# Side-chain recognition between a minibinder and TsaE

The target was the tRNA threonylcarbamoyladenosine biosynthesis protein TsaE from Bacteriovoracales.

Target sequence: MSEKLIREWKKVFAADLAYVAHEMKDAVNPKALILLDGPMGAGKTTFAKTFISDDETFSPSYAVLSETNTVLHADFYRLKNSDEIYHLELPLYLEDKNYFLVEWGKAYLKTILKELPEEFDVYALEIEVNSQAQKEDDDKSSFSRNFTLKKLEEY

Starting minibinder sequence: KTPRAIARSAAERMRIYYRHFRDHYRQFKRSGGRERLEWAARAIRAEKAIRRVARRGRSFMTEEDEEAVRIAERLRREIIREISQ

Predicted complex (target, then binder):
Amino acid sequence: MSEKLIREWKKVFAADLAYVAHEMKDAVNPKALILLDGPMGAGKTTFAKTFISDDETFSPSYAVLSETNTVLHADFYRLKNSDEIYHLELPLYLEDKNYFLVEWGKAYLKTILKELPEEFDVYALEIEVNSQAQKEDDDKSSFSRNFTLKKLEEY
Amino acid sequence: KTPRAIARSAAERMRIYYRHFRDHYRQFKRSGGRERLEWAARAIRAEKAIRRVARRGRSFMTEEDEEAVRIAERLRREIIREISQ
């Protein structure tokens, strides 16, 4: 697998997420799959919600998928195996989306790629928590993060 | 990913989506109650996707592919008529 570094953001706090999401939209070429990679609690879901920017996300998905007019968001944490992905009918959702954000998708990348419309490029956003980073207030849950955006080119 | 390759892929995806549509339509005809409405929604979504990729893959579509698009549109209209009754 070949990866090209596109952008990095260091010492990101929660207040910086809207800025990072805005810059990331400028840095990727839609249509884009963006794999959100990082440990539990790294902020993947919070970032995804910030990236979506908005509005009412009405989704009948109870588990796995939610969508806006331009974004499909998936969280594969609770999938049992890759065969479950085929039952989601991802291509049907994705034909009118510009962005596909996937939490916990790395293990399923081969299957996701089989379902991904040809016009999508593939990126990974790696989120690393800075342990022991000091913050002026006492909020321990607000450790800073480093975000690294890479484009995947040979997969 | 050239425009030509994207168009070819879109035509191939149309054929896959047509199979999905036909399965959803069959399930709609077999179902009742809330389940029937859910299958109708899935069939309608599949037909929307068919139309989108057919436009994108037009130069690679056969006459059989174009007939599939027309059939899906006709059956979508029947679904809407049936759930409105």
């Amino acid at each position: 697998m070949s990866e090209k570094l596109i952008r990095e953001w260091k010492k990101v706090f929660a207040a910086d997420l809207a800025y990072v999401a805005h810059e990331m939209k400028d840095a990727v070429n839609p249509k884009a799959l963006i794999l959100l990679d990082g440990p539990m609690g790294a902020g993947k879901t919070t970032f995804a919600k910030t990236f979506i920017s908005d509005d009412e996300t009405f989704s009948p998905s109870y588990a796995v998928l939610s969508e806006t007019n331009t974004v499909l968001h998936a969280d594969f944490y609770r999938l049992k195996n890759s065969d479950e992905i085929y039952h989601l009918e991802l291509p049907l959702y994705l034909e009118d989306k510009n962005y596909f954000l996937v939490e916990w998708g790395k293990a399923y990348l081969k299957t996701i790629l089989k379902e991904l419309p040809e016009e999508f490029d593939v990126y990974a956003l790696e989120i690393e928590v800075n342990s022991q980073a000091q913050k002026e207030d006492d909020d321990k849950s607000s450790f800073s993060r480093n975000f690294t955006l890479k484009k995947l080119e040979e997969y | 990913k050239t425009p030509r390759a994207i168009a070819r892929s879109a035509a191939e995806r149309m054929r896959i989506y047509y199979r999905h549509f036909r399965d959803h339509y069959r399930q709609f005809k077999r179902s009742g109650g809330r389940e029937r409405l859910e299958w109708a929604a899935r069939a309608i979504r599949a037909e929307k996707a068919i139309r989108r990729v057919a436009r994108r893959g037009r130069s690679f579509m056969t006459e059989e592919d174009e007939e599939a698009v027309r059939i899906a549109e006709r059956l979508r209209r029947e679904i809407i008529r049936e759930i409105s009754q």

Every structure and effect described here came from a computer prediction of the interface, not from measurement.

## The two helices facing target residues 67 and 89–95

The first mutant, Arg45→Gln, altered a residue in the binder's second helix that formed a salt bridge with target Glu67 and lay against Tyr93. The result was a large predicted loss relative to the starting design. No reliable binding arrangement emerged, probably because glutamine, shorter and uncharged, could not replace the ion pair.

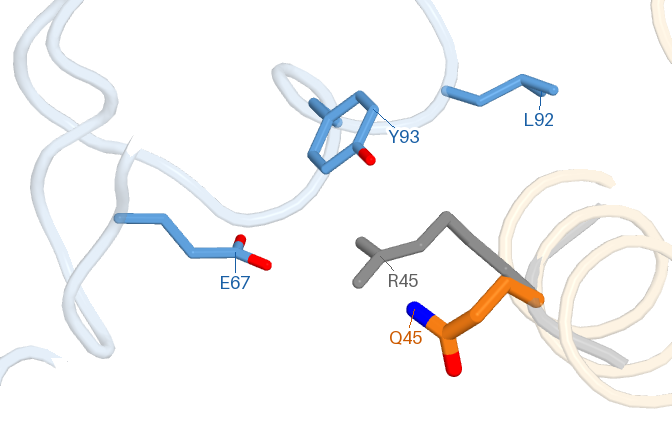
Arg45→Gln laid onto the starting pose, with the old side chain gray, the new one orange and target Glu67, Leu92 and Tyr93 blue. These views use one predicted model apiece and draw its polar contacts as dashes; only those that persist from model to model count as bonds in the text.

Further along that helix, Val53→Ala trimmed a side chain that rested against target Glu95. The modelled interface deteriorated sharply, and the binder's placement became uncertain. Valine's branched side chain may have covered the hydrocarbon part of the glutamate in a way that a lone methyl group could not.

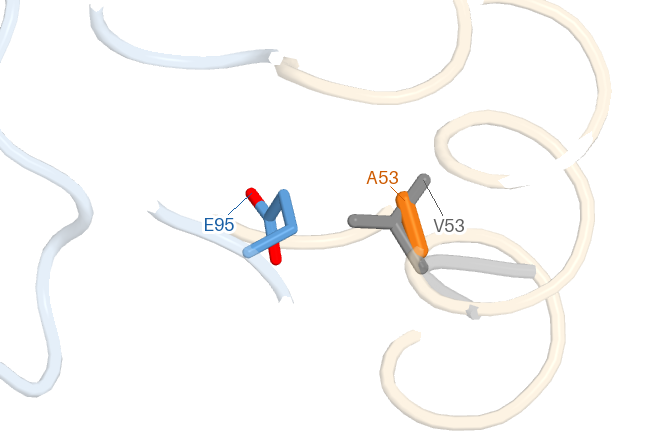
Val53→Ala superimposed on the starting pose beside target Glu95.

Arg42→Asn, also in the second helix, replaced a salt-bridge partner of target Glu89. This mutant was a far poorer predicted binder and could not be docked with confidence. The loss of a long, positive side chain near an acidic surface was a plausible cause.

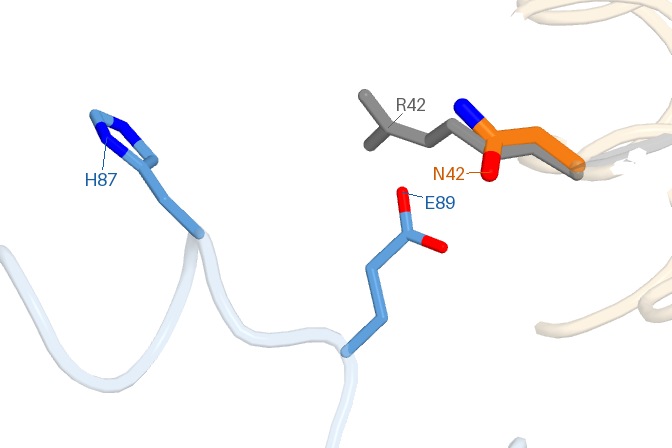
Arg42→Asn overlaid on the starting pose near target His87 and Glu89.

In the binder's first helix, Tyr17→Gln exchanged a residue that lay across target Pro91, Leu92 and Glu95 and hydrogen-bonded to Glu95. A large predicted loss followed, with no dependable model of the complex. Glutamine can donate a hydrogen bond, but it presumably could not supply the ring's broad packing surface.

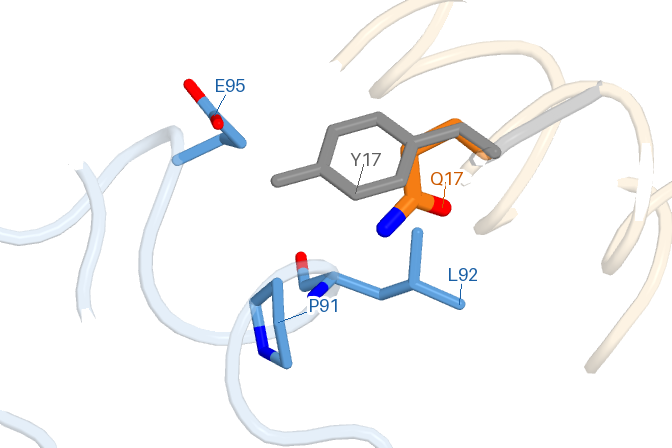
Tyr17→Gln laid onto the starting pose with target Pro91, Leu92 and Glu95.

One turn along, His20→Glu changed a residue that only grazed target Glu89 and Leu92. The modelled interface deteriorated severely, leaving no trustworthy geometry. Such faint contacts did not explain an effect of this size.

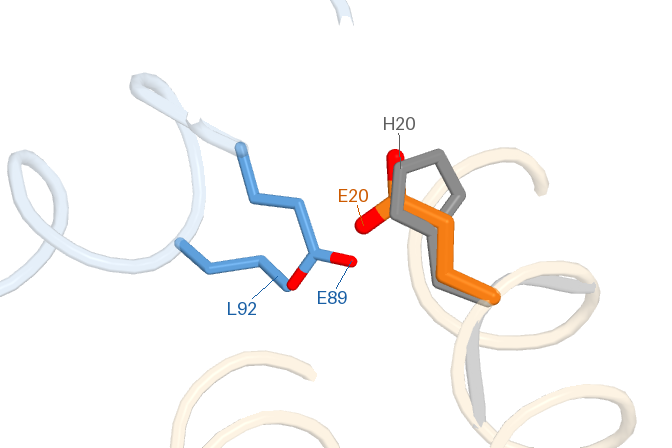
His20→Glu superimposed on the starting pose near target Glu89 and Leu92.

Arg13→Tyr put an aromatic ring in place of a first-helix arginine that bridged target Glu95 and Glu119 and leaned on Pro117. The mutant was a much poorer predicted binder, so the starting design remained the running best. Its placement was uncertain, probably because a neutral side chain could not balance the neighbouring carboxylates.

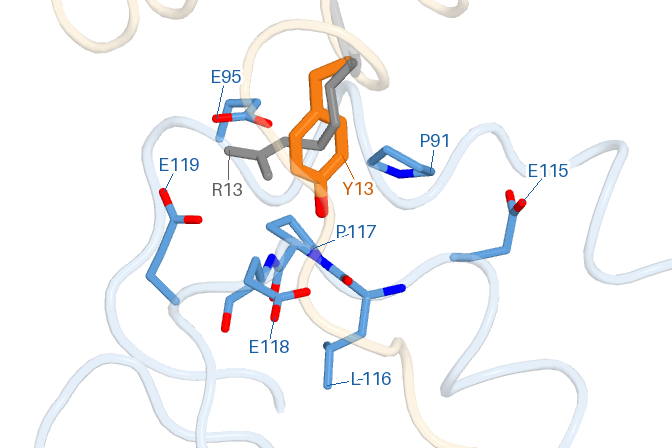
Arg13→Tyr overlaid on the starting pose among target residues including Glu95, Pro117 and Glu119.

## Around target Glu95 and Asp96

Arg52→Glu reversed the charge of a second-helix residue that lay against target Glu95 and Asp96 without forming a salt bridge to either. The modelled interface improved greatly, and this mutant became the running best. Glu52 rested on Asp96, while binder Arg45 gained packing against target Leu92.

These contacts did not readily explain why an acid was favored beside an acidic patch. One possibility lay within the binder: Lys48 and Arg56 sat a helical turn to either side, and a glutamate between them could have eased the crowding of positive charge and steadied the helix.

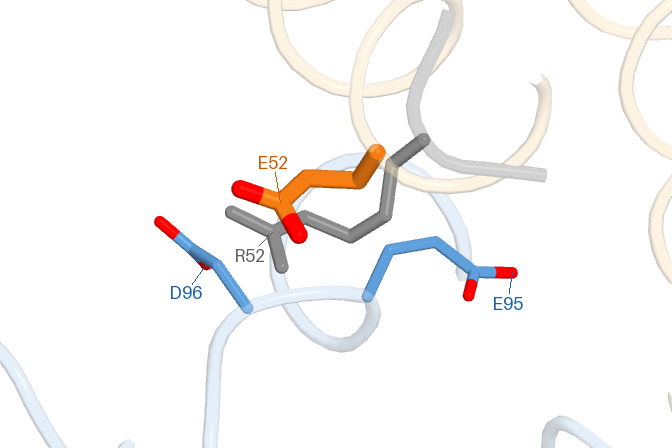
Arg52→Glu beside target Glu95 and Asp96.

With Glu52 carried forward, Arg13→Asn shortened and neutralized the side chain that paired with target Glu95 and Glu119. The predicted loss was large, and no convincing complex formed. Since neither bulky tyrosine nor small, polar asparagine could stand in, the position appeared to need arginine's combination of charge and reach.

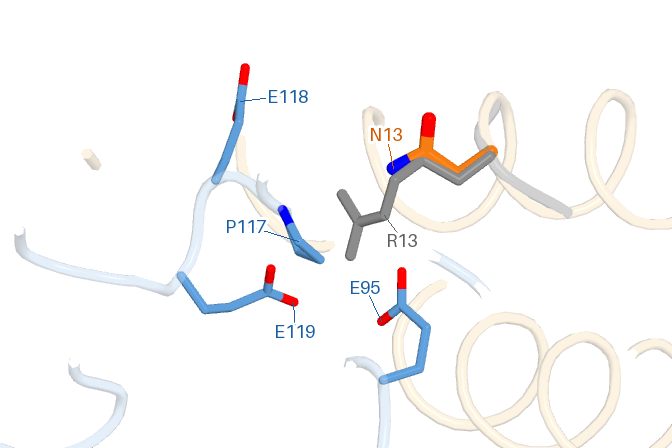
Arg13→Asn laid onto the earlier pose with target Glu95, Pro117, Glu118 and Glu119.

Ala49→Leu enlarged a second-helix residue whose methyl group nestled against target Leu92 and Glu95. This made a far poorer predicted binder than the running best, with no reliable position on the target. The helix probably approached too closely here to leave room for leucine.

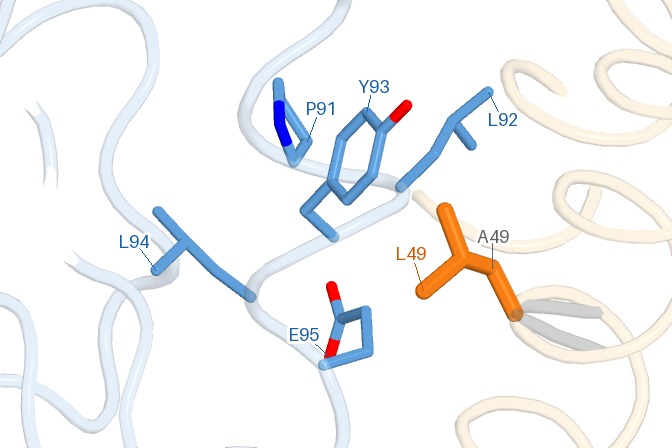
Ala49→Leu superimposed on the earlier pose against target residues Pro91 through Glu95.

## The binder's amino terminus and first helix

Lys1→His altered the binder's terminal loop, where lysine hydrogen-bonded to the backbone of target Glu118 and Phe120 and formed a salt bridge with Asp121. The outcome was a predicted loss. Histidine touched Glu118 and hydrogen-bonded to it, but the links to Phe120 and Asp121 were gone. A shorter, mostly neutral ring seemed less suited to this acidic loop than a flexible, charged amine.

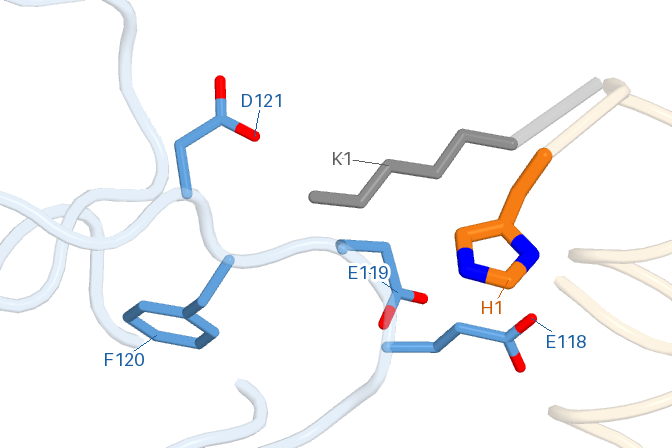
Lys1→His beside target Glu118, Glu119, Phe120 and Asp121.

His20→Asn placed a neutral amide where histidine, in the running best, merely brushed target Glu89. The modelled interface deteriorated greatly, and the binding arrangement was again unresolved. Charge repulsion could not account for both swaps at this position. Something about the histidine ring apparently mattered, although its contacts did not reveal what.

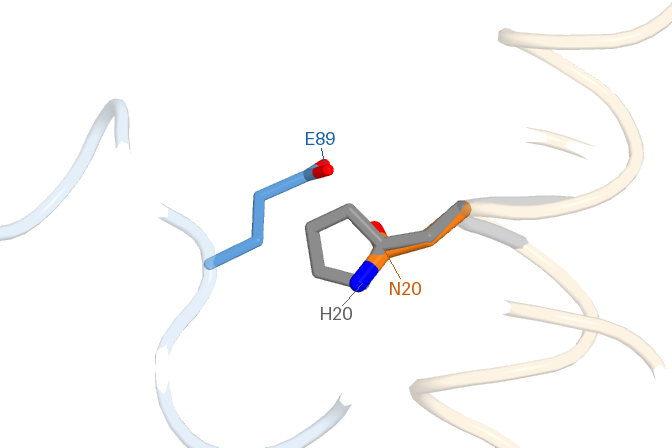
His20→Asn overlaid on the earlier pose near target Glu89.

Early in the first helix, Ile6→Leu moved the branch point of a side chain that rested on target Glu119. The mutant was a better predicted binder and became the running best, now carrying both Leu6 and Glu52. Leucine lay against Glu118 as well as Glu119. Its shape likely fitted this stretch of loop more fully, and its stronger preference for helices may also have helped.

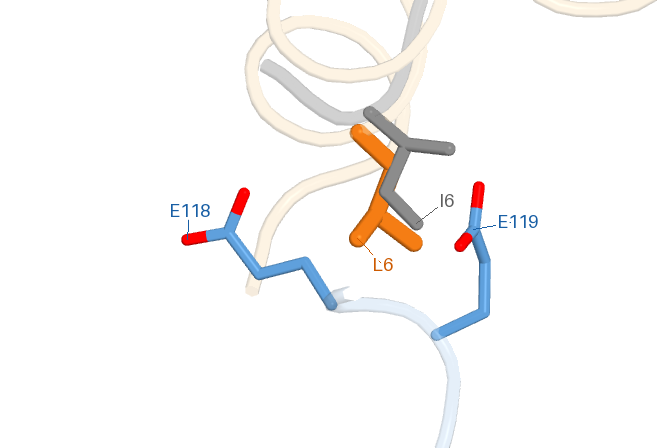
Ile6→Leu against target Glu118 and Glu119.

## The surface around target Glu89 and Leu92

Arg42→Met substituted a long, uncharged side chain for an arginine that by now made only glancing contact with target Tyr62 and Glu89. A large predicted loss resulted, and the binder could not be placed reliably. Direct contacts offered little explanation. Because methionine and asparagine both removed a positive charge, longer-range attraction to the acidic surface may have been what counted.

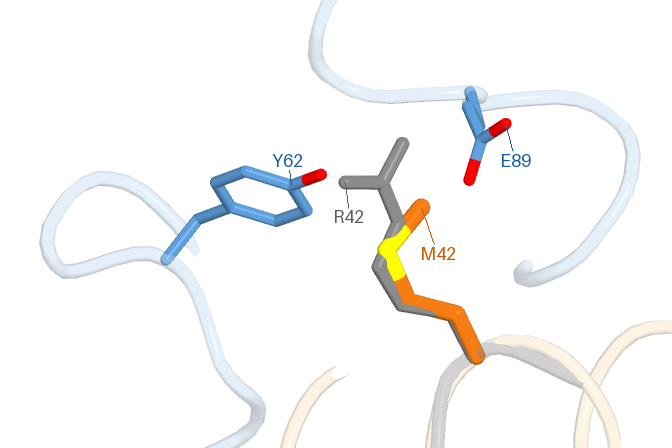
Arg42→Met laid onto the earlier pose near target Tyr62 and Glu89.

Tyr17→Glu introduced an acid where the ring covered target Pro91, Leu92 and Glu95 and the hydroxyl bonded to Glu95. The modelled interface deteriorated badly, with no credible arrangement of the two chains. Like glutamine, glutamate lacked the aromatic surface, and it may also have repelled Glu95.

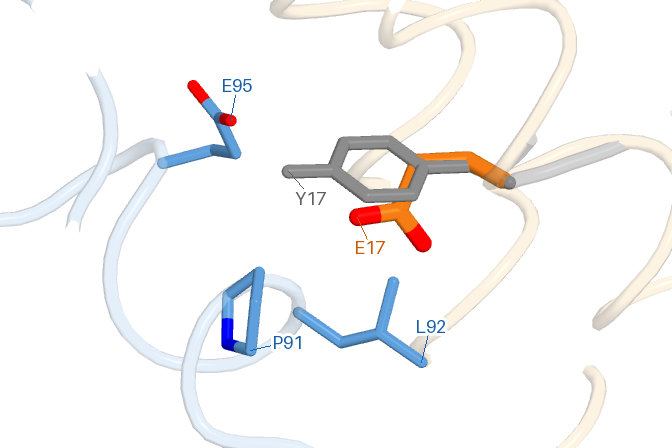
Tyr17→Glu superimposed on the earlier pose with target Pro91, Leu92 and Glu95.

Tyr17→Pro exchanged the same tyrosine, with its packing and its hydrogen bond to target Glu95, for a compact cyclic residue. This too was a far poorer predicted binder whose position remained uncertain. Proline may have distorted the first helix, but the missing phenol ring was the simplest explanation common to all three swaps.

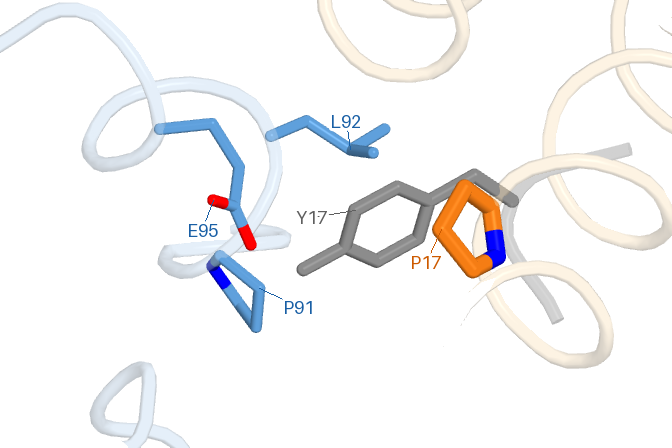
Tyr17→Pro overlaid on the earlier pose with target Pro91, Leu92 and Glu95.

Ala49→Gly removed the methyl group that sat against target Leu92 and Glu95. The swap brought a predicted loss, though a milder one than leucine had caused. Glycine scarcely reached Leu92, no longer packed against Glu95, and may have loosened the helix. Together, the two swaps suggested a space sized for alanine.

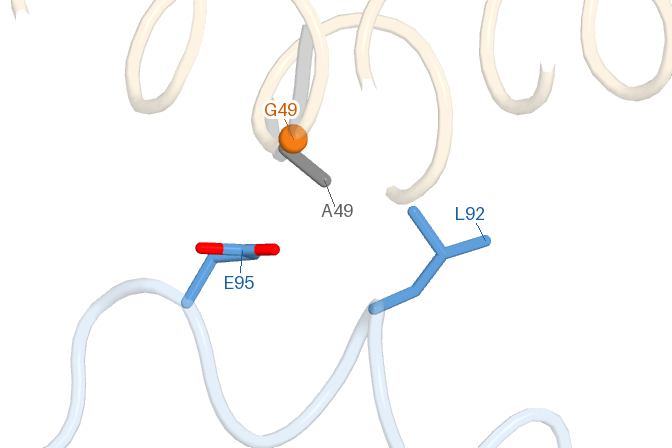
Ala49→Gly beside target Leu92 and Glu95.

A turn earlier in the second helix, Ala46→Leu added bulk where alanine only lightly touched target Leu92. The modelled interface deteriorated sharply. Leucine did pack against Leu92, but binder Ala49 lost its own contact with that residue, Arg13 left target Pro117, and His24 lost its hydrogen bond to target Glu89. The larger side chain probably acted as a wedge, making a local contact at the expense of the wider fit.

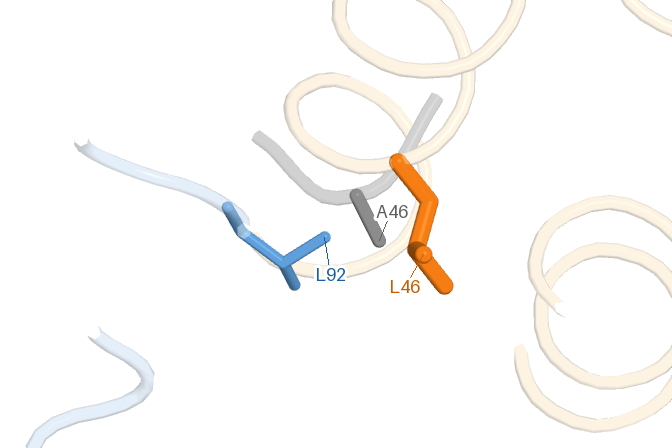
Ala46→Leu next to target Leu92.

His24→Arg lengthened a first-helix residue that hydrogen-bonded to target Glu89. Predicted binding was essentially unchanged, and the running best kept its histidine. Arginine formed a salt bridge with Glu89, and binder Lys48 gained packing against target Asp96. One polar link had apparently been traded for another of similar worth.

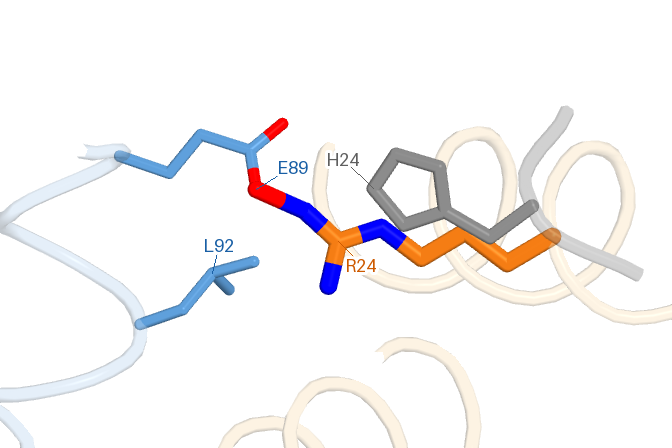
His24→Arg near target Glu89 and Leu92.

## The interface as a whole

The best design overall was Ile6→Leu/Arg52→Glu, a far better predicted binder than the starting design, with a confidently modelled interface.

Final sequence: KTPRALARSAAERMRIYYRHFRDHYRQFKRSGGRERLEWAARAIRAEKAIREVARRGRSFMTEEDEEAVRIAERLRREIIREISQ

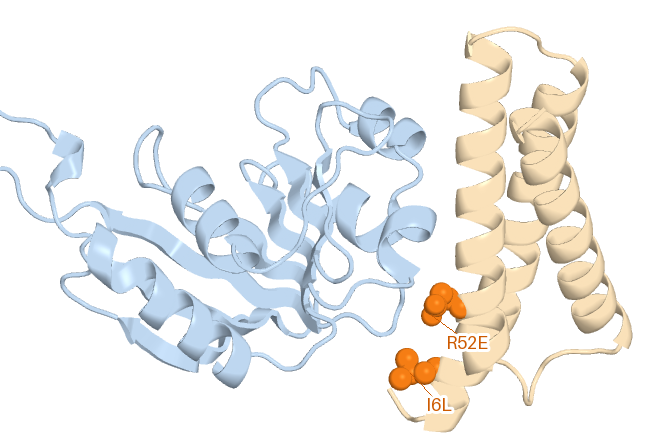
The final complex, with the target pale blue, the binder pale orange and the side chains from Ile6→Leu/Arg52→Glu as orange spheres.

The predictions favored a binder that met this largely acidic site with long, positive side chains at particular places: Arg13 between target Glu95 and Glu119, Arg45 at Glu67, and Lys1 at Asp121 and the adjoining backbone. Binder Arg42 and His20 were also preferred to every replacement tried, despite their sparse contacts. Positive charge was not favored everywhere, since glutamate far outdid arginine at binder position 52, and histidine and arginine served about equally at position 24.

Around target Pro91, Leu92 and Glu95, the predictions called for a close fit, with the aromatic ring of binder Tyr17, small alanines at positions 46 and 49, and valine at 53. Leucine at position 6 suited the target's Glu118–Glu119 loop better than isoleucine. The swaps to avoid were those that neutralized Lys1 or the arginines at 13, 42 and 45, replaced Tyr17 or His20, added bulk at 46 or 49, or pared back the side chains at 49 and 53.